Designing a minibinder for an archaeal 4Fe-4S protein

An isoleucine on a surface helix was the landmark of this site, a greasy side chain with an acidic glutamate one turn away and a polar loop nearby. It belonged to the target, a 4Fe-4S domain-containing protein from Archaea, possibly represented here by a single domain. The binder was a helical miniprotein of 80 residues.

Target sequence: MAIAAKTAPKAKGEDSVEIAVVDNKDKDKVAKVMHEIGAITKDERWHRDAVNVEQADFILLLGIKRSDVLGANCGACGFPTCEKMLSARSKDTTFPGPFCAFKLIDLGIAAGSAAKTASILNLDNRIMFRVGVAAKQLNLINADYILGIPVSATEKNPFFDRTKELYEQHLDQS

Starting binder: MSPSFREMAISLLALIRKFSKNEEQYEELLYLLRKVAKKAESADDEEAKKLLKDFVRELHKRFGDRMSDEEFKKAIESIR

In silico complex, binder last:
Amino acid sequence: MAIAAKTAPKAKGEDSVEIAVVDNKDKDKVAKVMHEIGAITKDERWHRDAVNVEQADFILLLGIKRSDVLGANCGACGFPTCEKMLSARSKDTTFPGPFCAFKLIDLGIAAGSAAKTASILNLDNRIMFRVGVAAKQLNLINADYILGIPVSATEKNPFFDRTKELYEQHLDQS
Amino acid sequence: MSPSFREMAISLLALIRKFSKNEEQYEELLYLLRKVAKKAESADDEEAKKLLKDFVRELHKRFGDRMSDEEFKKAIESIR
Repeated sequence: MAIAAKTAPKAKGEDSVEIAVVDNKDKDKVAKVMHEIGAITKDERWHRDAVNVEQADFILLLGIKRSDVLGANCGACGFPTCEKMLSARSKDTTFPGPFCAFKLIDLGIAAGSAAKTASILNLDNRIMFRVGVAAKQLNLINADYILGIPVSATEKNPFFDRTKELYEQHLDQS
Repeated sequence: MSPSFREMAISLLALIRKFSKNEEQYEELLYLLRKVAKKAESADDEEAKKLLKDFVRELHKRFGDRMSDEEFKKAIESIR
């Protein structure tokens, strides 16, 4: 998975994708943070994804920094130059944007490569951004935009079995 | 709860995690944030913004030197 993410095609051949593996206590902390966010926001999708993290054997984290730009001044991000994109401010929410469009595409290709490699090895997995939000709050990876891939070696893929009962118990705890 | 309010609550949780001195303070402030978020959920937009701004002012008082005046101003300005 990590090798597949690092070997994925990247714009200009530049590798700025950060990778970390999270297991044991740190995995449980990620799920706890996700449940805390779900309770505050009243958004069941946080609890749904947290249950998948609790069921996983480990999480692969992939991320990019906001400072990671191609430097081509191509305007693909919606700003006329990379300098203008870097000086812009997004609302402080899940991830501090804006980001270079090609670095986000590189992250998506790297995450897709890692998920396909896990699937080829018969490992249940799903790419989740809410996992990345929690991992950022826990400082588990040196990155600003983060995707997480919880991975499980089970006969049933728990990440696509989204029984409402599994996560509804956390909605009532607020 | 509006999407922008949910995103602001996530940002406030991140502030509490960043600046709390210990687990005890973190859990206390998380409890307060849950109560504020519940009140703001049923409030109109202007009342909800006031509740959140008052909470950020309370955080600044409790964090003291751990939270700079610049960080405080940024948090207040993000509430629109």

All structures and binding effects here were computed, and only experiments could confirm them.

That isoleucine was the target's Ile40, and the starting binder met it with its first two helices. A script made replacements in the best design so far, called the baseline, and each mutant was compared with that baseline.

The first mutant was M1N+S4W. The binder's Met1 had rested against the target's Thr41, while Ser4 had no consistent partner. This was a poorer predicted binder, and it could not be placed on the target with confidence. Losing the methionine's contact or adding a bulky tryptophan could have been responsible.

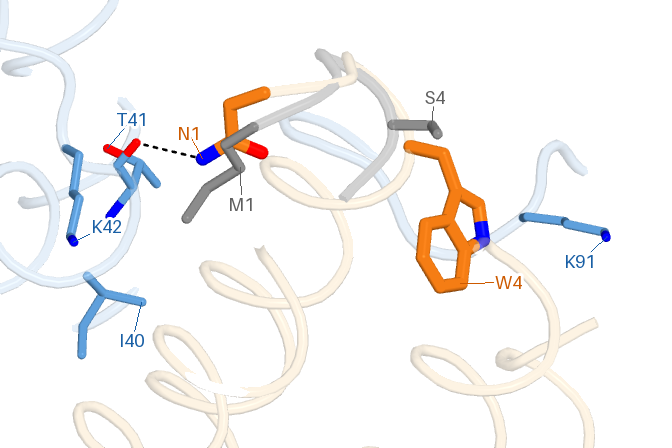
M1N+S4W near the target's Ile40, Thr41, Lys42 and Lys91, with old side chains in gray, new ones in orange and target residues in blue. The close-ups each come from a single predicted structure, whose polar contacts are dashed; the text goes by what most predictions agree on, which may be fewer bonds.

Next came L13Y+E23D. The binder's Leu13 had lain against the target's Ile37 and Ile40, and Glu23 had formed a salt bridge with the target's Lys32. The pair gave a poorer predicted binder with no reliable binding position. Tyrosine may have been too large for the leucine's place, or aspartate too short to reach the lysine.

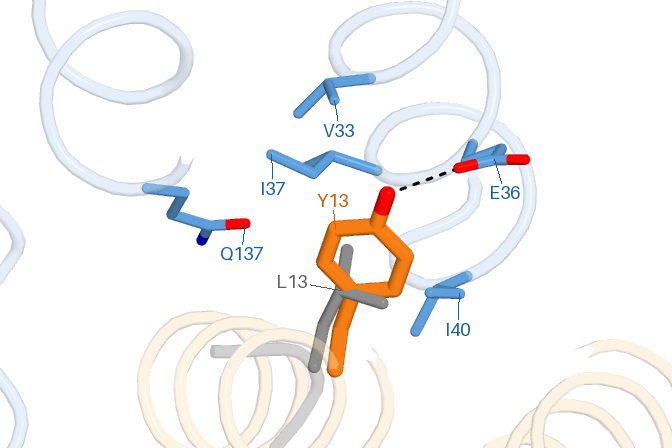
L13Y beside the target's Val33, Glu36, Ile37, Ile40 and Gln137.

L13N changed only the leucine that touched those two target isoleucines. The result was a far poorer predicted binder, whose placement was uncertain. Asparagine is close to leucine in size but ends in a polar amide, which probably suited this hydrophobic surface badly.

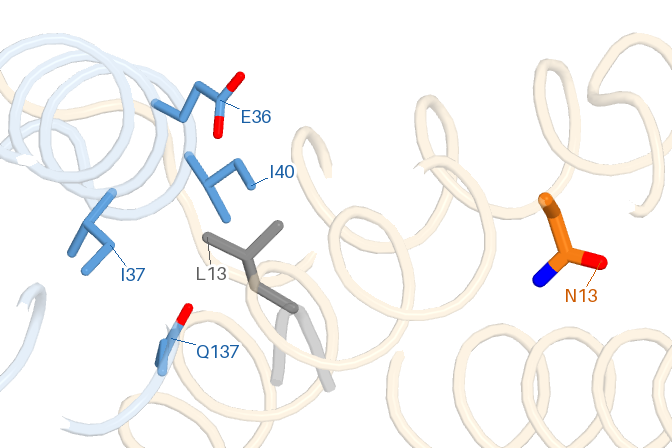
L13N, laid onto the baseline's pose, with the target's Glu36, Ile37, Ile40 and Gln137.

In E7L+E23Q, the binder gave up Glu7, which had leaned on the target's Thr93, and the charge that paired Glu23 with the target's Lys32. Predicted binding was about the same, so the baseline stayed. Leu7 spread across the target's Asp92, Thr93 and Thr94, while Gln23 only grazed Lys32. The binder's Glu27 also lost its salt bridge to that lysine. Either those charge pairs mattered little or gains along the loop offset them.

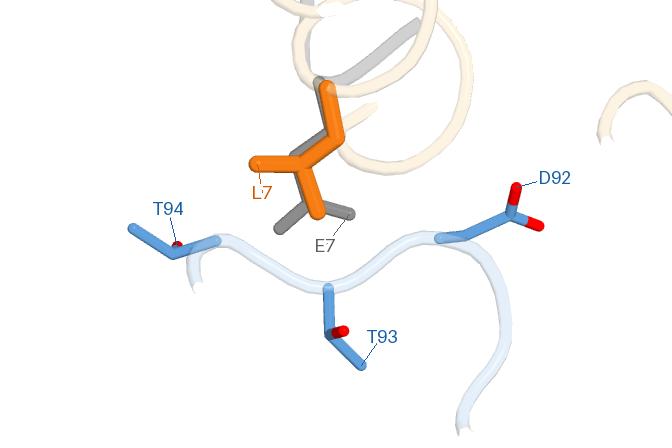
E7L beside the target's Asp92, Thr93 and Thr94.

E7H+A37G+S78N replaced the binder's Glu7, next to the target's Thr93, along with Ala37 and Ser78, which had brushed the target's Ile40 and Lys91 respectively. This mutant was a better predicted binder and became the baseline. His7 lay against the target's Asp92 and Thr93 and hydrogen-bonded to the backbone of Asp92. Gly37 had no lasting contact, and Asn78 only skimmed the loop. Histidine offers a flat, polar ring and removed a negative charge near an aspartate, a plausible explanation, although the gain belonged to all three replacements together.

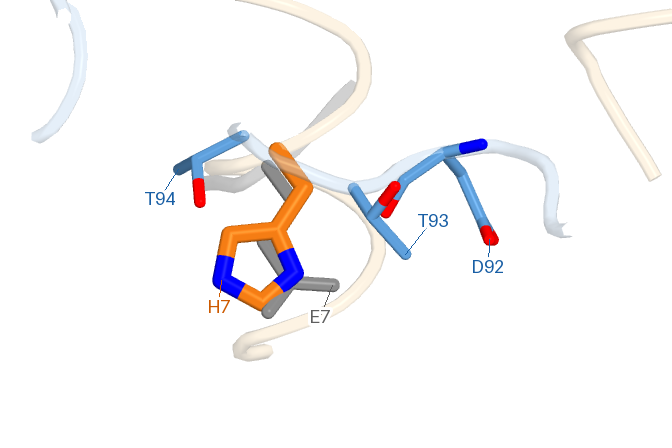
E7H with the target's Asp92, Thr93 and Thr94.

H7S+A14N then exchanged that loop-binding histidine and the binder's Ala14, which had sat against the target's Gln137. It was neither a better nor a poorer predicted binder, and was not kept. Ser7 hardly reached the target's Thr93, while Asn14 maintained the contact with Gln137. Elsewhere, the binder's Asn78 picked up a hydrogen bond to the backbone of the target's Asp92, perhaps making up for the histidine.

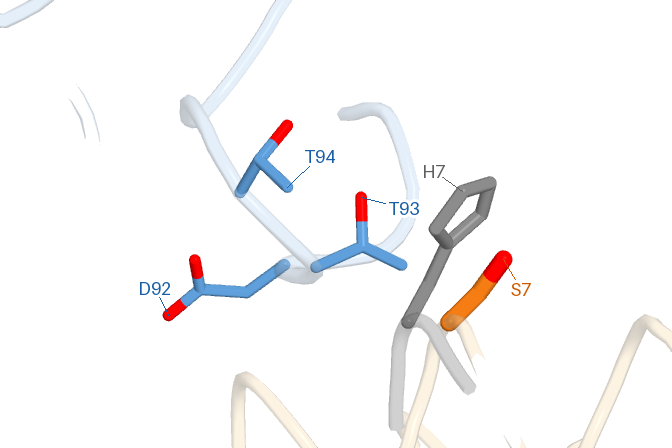
H7S next to the target's Asp92, Thr93 and Thr94.

R34V altered a residue on the binder's second helix, where arginine had made only glancing contact with the target's Ala39 and Ile40. Valine made it a better predicted binder, and the replacement was carried forward. Val34 settled against both target residues. A compact hydrocarbon side chain probably matched this nonpolar spot better than a long, flexible, charged one.

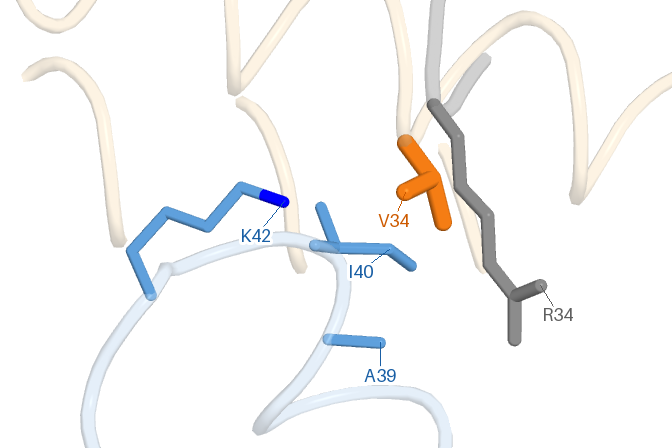
R34V with the target's Ala39, Ile40 and Lys42.

L13N+E41Y+N78A touched three parts of the binder. In this baseline, Leu13 met the target's Ile40 and Gln137, Glu41 lay along the target's Lys42, and Asn78 lightly touched its Lys91 and Asp92. The combination was a much poorer predicted binder and had no dependable pose. L13N had already done similar harm alone, so little could be inferred about its companions.

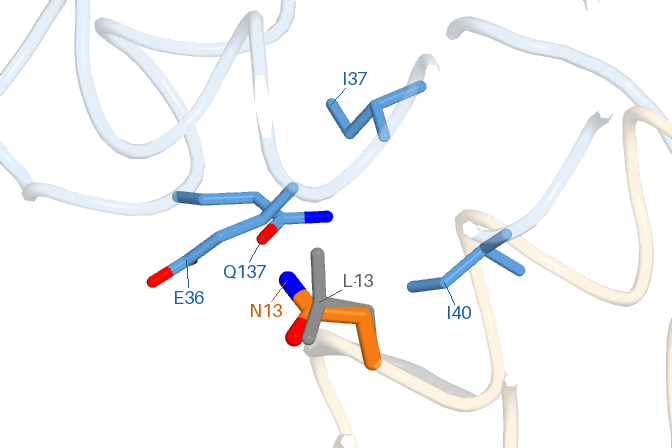
L13N, superimposed on the baseline's pose, near the target's Glu36, Ile37, Ile40 and Gln137.

E77D shortened an acidic side chain on the binder's fourth helix that had no regular contact with the target. The mutant was about as good a predicted binder as the baseline, which remained in place. Asp77 just brushed the target's Lys91, apparently too slight an encounter to matter.

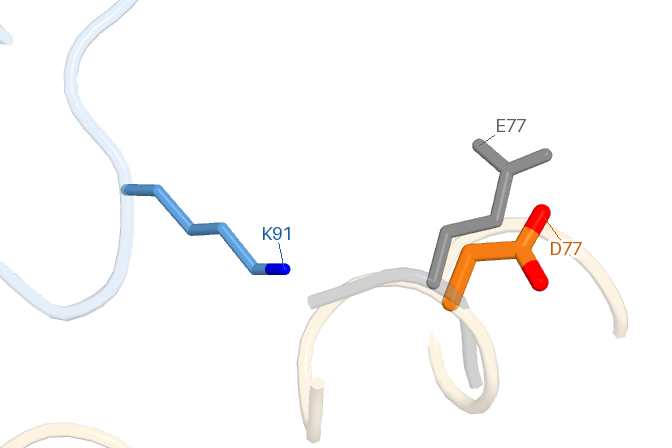
E77D near the target's Lys91.

L13I swapped the binder leucine facing the target's Ile40 and Gln137 for its isomer. A far poorer predicted binder resulted, with no trustworthy placement. Isoleucine has the same size and a similar hydrophobicity, but it branches closer to the backbone and is somewhat less favorable in a helix. The position therefore seemed to depend on shape as well as greasiness.

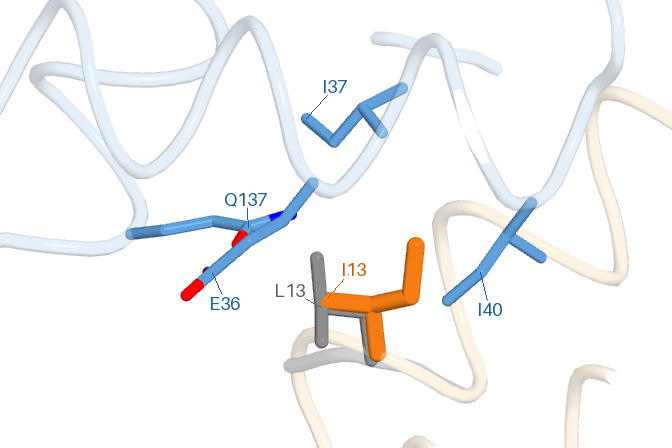
L13I with the target's Glu36, Ile37, Ile40 and Gln137.

I10M+L13M put methionines on neighboring turns of the binder's first helix. Ile10 had pressed on the target's Ile37 and Thr41, with a backbone hydrogen bond to its Gln137, and Leu13 had touched its Ile40 and Gln137. This mutant was a far poorer predicted binder, and its position on the target was unresolved. Flexible, unbranched chains may have fitted less snugly, though the two effects could not be separated.

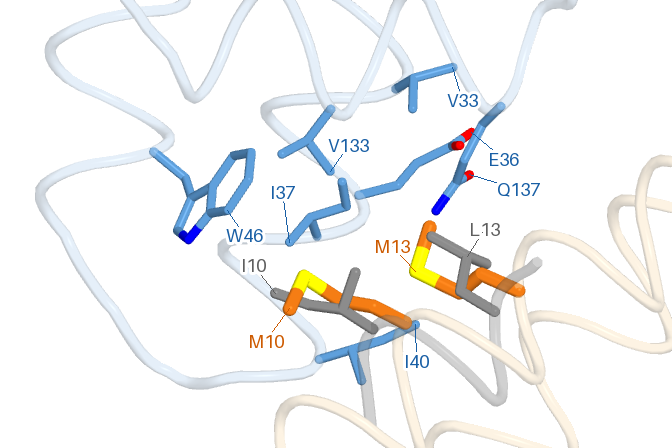
I10M+L13M among the target's Val33, Glu36, Ile37, Ile40, Trp46, Val133 and Gln137.

L13A trimmed the binder's leucine, still against the target's Ile40 and Gln137, to a methyl group. That made for a much poorer predicted binder, again without a credible pose. Alanine is very comfortable in helices, so lost packing was a likelier cause than a weakened helix.

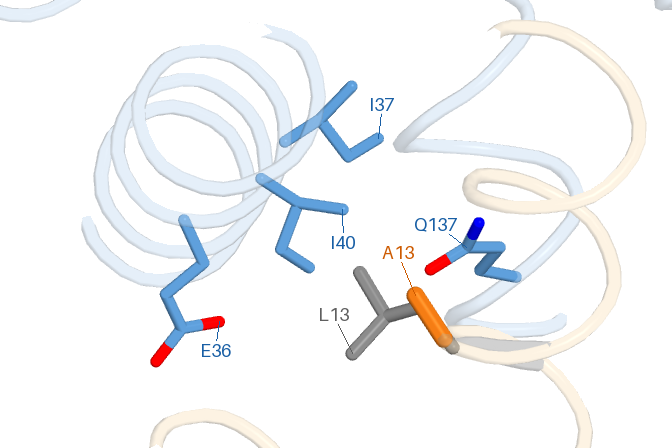
L13A beside the target's Glu36, Ile37, Ile40 and Gln137.

M1Q+L13I+E41Y replaced the binder's Met1, then touching the target's Thr41 and Lys42, together with Leu13, against the target's Ile40 and Gln137, and Glu41, beside its Lys42. It was a far poorer predicted binder and could not be confidently positioned. L13I alone had been enough for a loss of this size, and the other replacements did not rescue it.

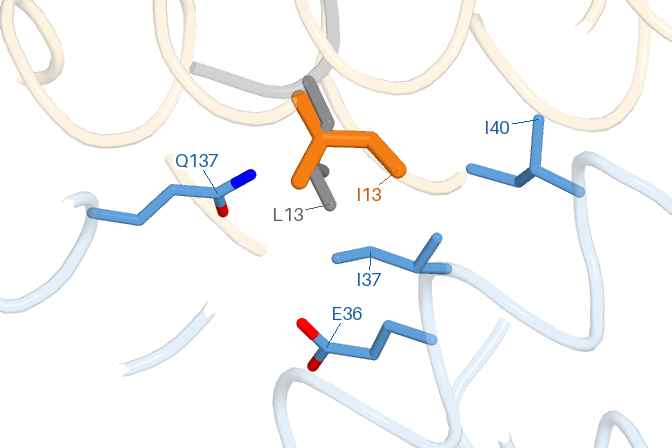
L13I facing the target's Glu36, Ile37, Ile40 and Gln137.

A9L+N78E changed two lightly engaged binder residues, Ala9 at the edge of the target's Ile40 and Asn78 near its Lys91 and Asp92. The mutant was a better predicted binder and took over as the baseline. Leu9 reached far enough to pack against Ile40, whereas Glu78 had no stable partner. The binder's His7 added contact with the target's Thr94, though Arg6 lost a hydrogen bond to the backbone of the target's Thr41. Fuller burial of Ile40 was an appealing explanation, but neither replacement was tested alone.

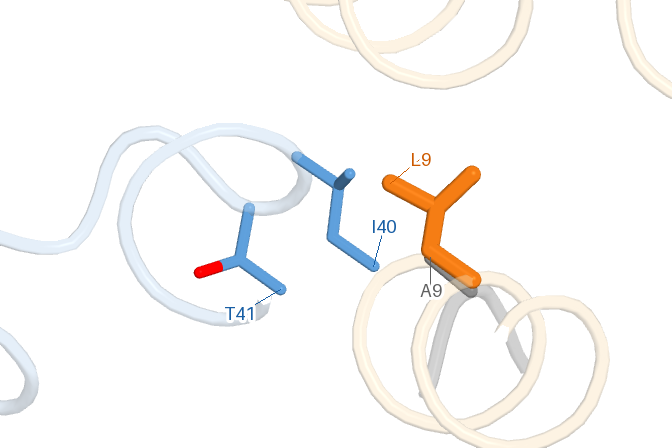
A9L with the target's Ile40 and Thr41.

E41M removed the charge from the binder glutamate lying along the target's Lys42. The outcome was a poorer predicted binder. Met41 still touched the lysine, and some contacts appeared elsewhere, but the binder's Arg17 lost its hydrogen bond to the target's Gln137. An acidic side chain may have been a more suitable neighbor for lysine, even though no salt bridge had been seen there.

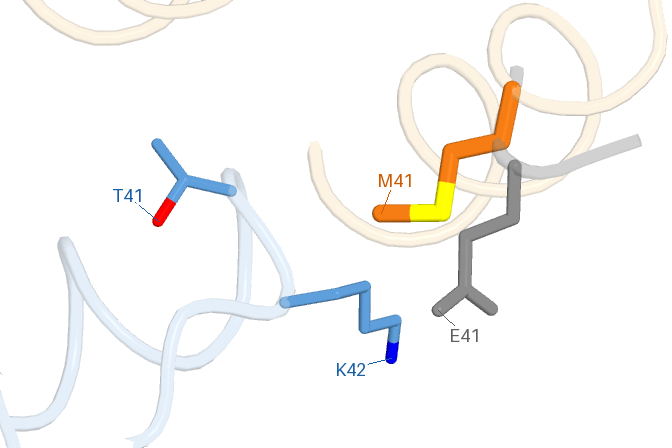
E41M next to the target's Thr41 and Lys42.

S4E+M8N+K74R involved the binder's Ser4 and Met8, both in faint contact with the target's Asp92, and Lys74, which had no steady partner. Together they produced a far poorer predicted binder. Glu4 found no lasting contact, and Asn8 hydrogen-bonded to the target's Lys91. Arg74 formed a salt bridge with the target's Asp92 but also sat against its like-charged Arg89. The binder's His7 lost its packing on the target's Asp92 and Thr94, so the new polar contacts may have come at the expense of the existing fit.

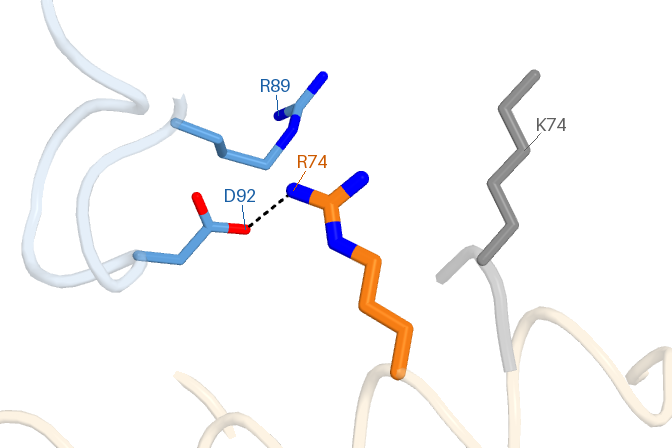
K74R with the target's Arg89 and Asp92, the old binder laid onto the new pose.

M8N by itself replaced the binder methionine that had grazed the target's Asp92. It was a far poorer predicted binder, enough to account for the preceding result without the other two replacements. Asn8 grazed Asp92 much as methionine had, so the contacts did not explain the loss. Asparagine is a weak helix former and may have unsettled the binder's first helix.

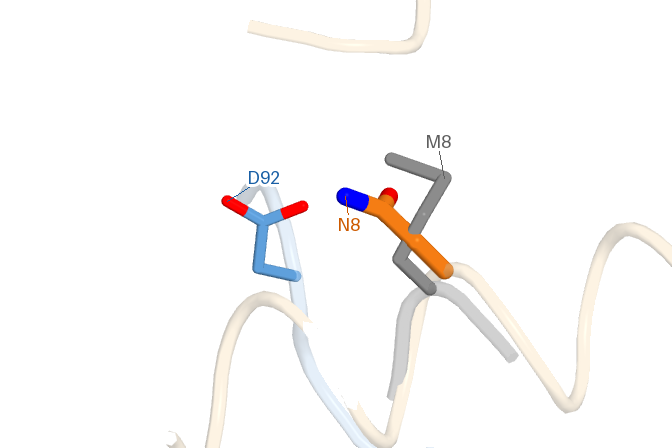
M8N near the target's Asp92.

The best design overall was the baseline established by A9L+N78E. It differed from the start by E7H+A9L+R34V+A37G+S78E and was a far better predicted binder, with a confidently modelled interface.

Final binder: MSPSFRHMLISLLALIRKFSKNEEQYEELLYLLVKVGKKAESADDEEAKKLLKDFVRELHKRFGDRMSDEEFKKAIEEIR

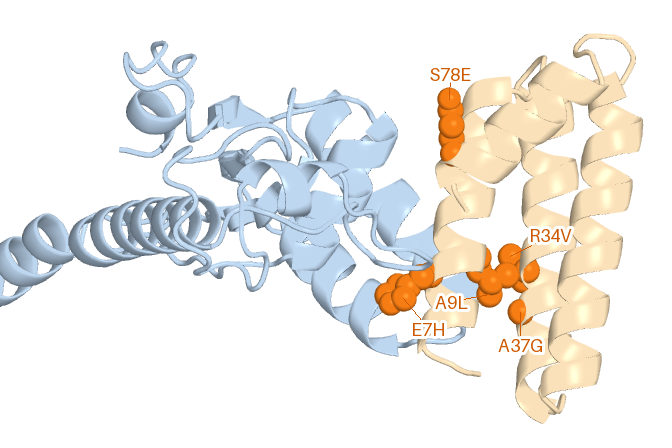
The final complex, with the target in pale blue, the binder in pale orange and side chains that differ from the start as orange spheres.

The predictions favored, above all, well-shaped hydrophobic packing on the target's Ile37 and Ile40. The binder's Leu13 touched both, and every mutant that replaced it was a poorer predicted binder, with asparagine, isoleucine and alanine each very costly alone. Around it, the binder's Ile10 covered the target's Ile37 and Thr41, while Leu9 and Leu33 flanked Ile40. At binder position 34, compact valine was preferred to arginine beside the target's Ala39.

Polar groups bordered that core. The binder's Arg17 formed a salt bridge with the target's Glu36 and a hydrogen bond with its Gln137, and Tyr26 also hydrogen-bonded to Glu36, although neither binder residue was ever varied. The binder's His7 lay along the target loop from Asp92 to Thr94, ending with a hydrogen bond to Thr94, but position 7 appeared fairly tolerant, as did position 77.

The predictions also favored keeping the binder's Glu41 beside the target's Lys42 and avoiding asparagine in place of the binder's Met8. Above all, they weighed against changing the size, branching or polarity of Leu13, and they favored nonpolar side chains that fitted closely around the target's Ile40.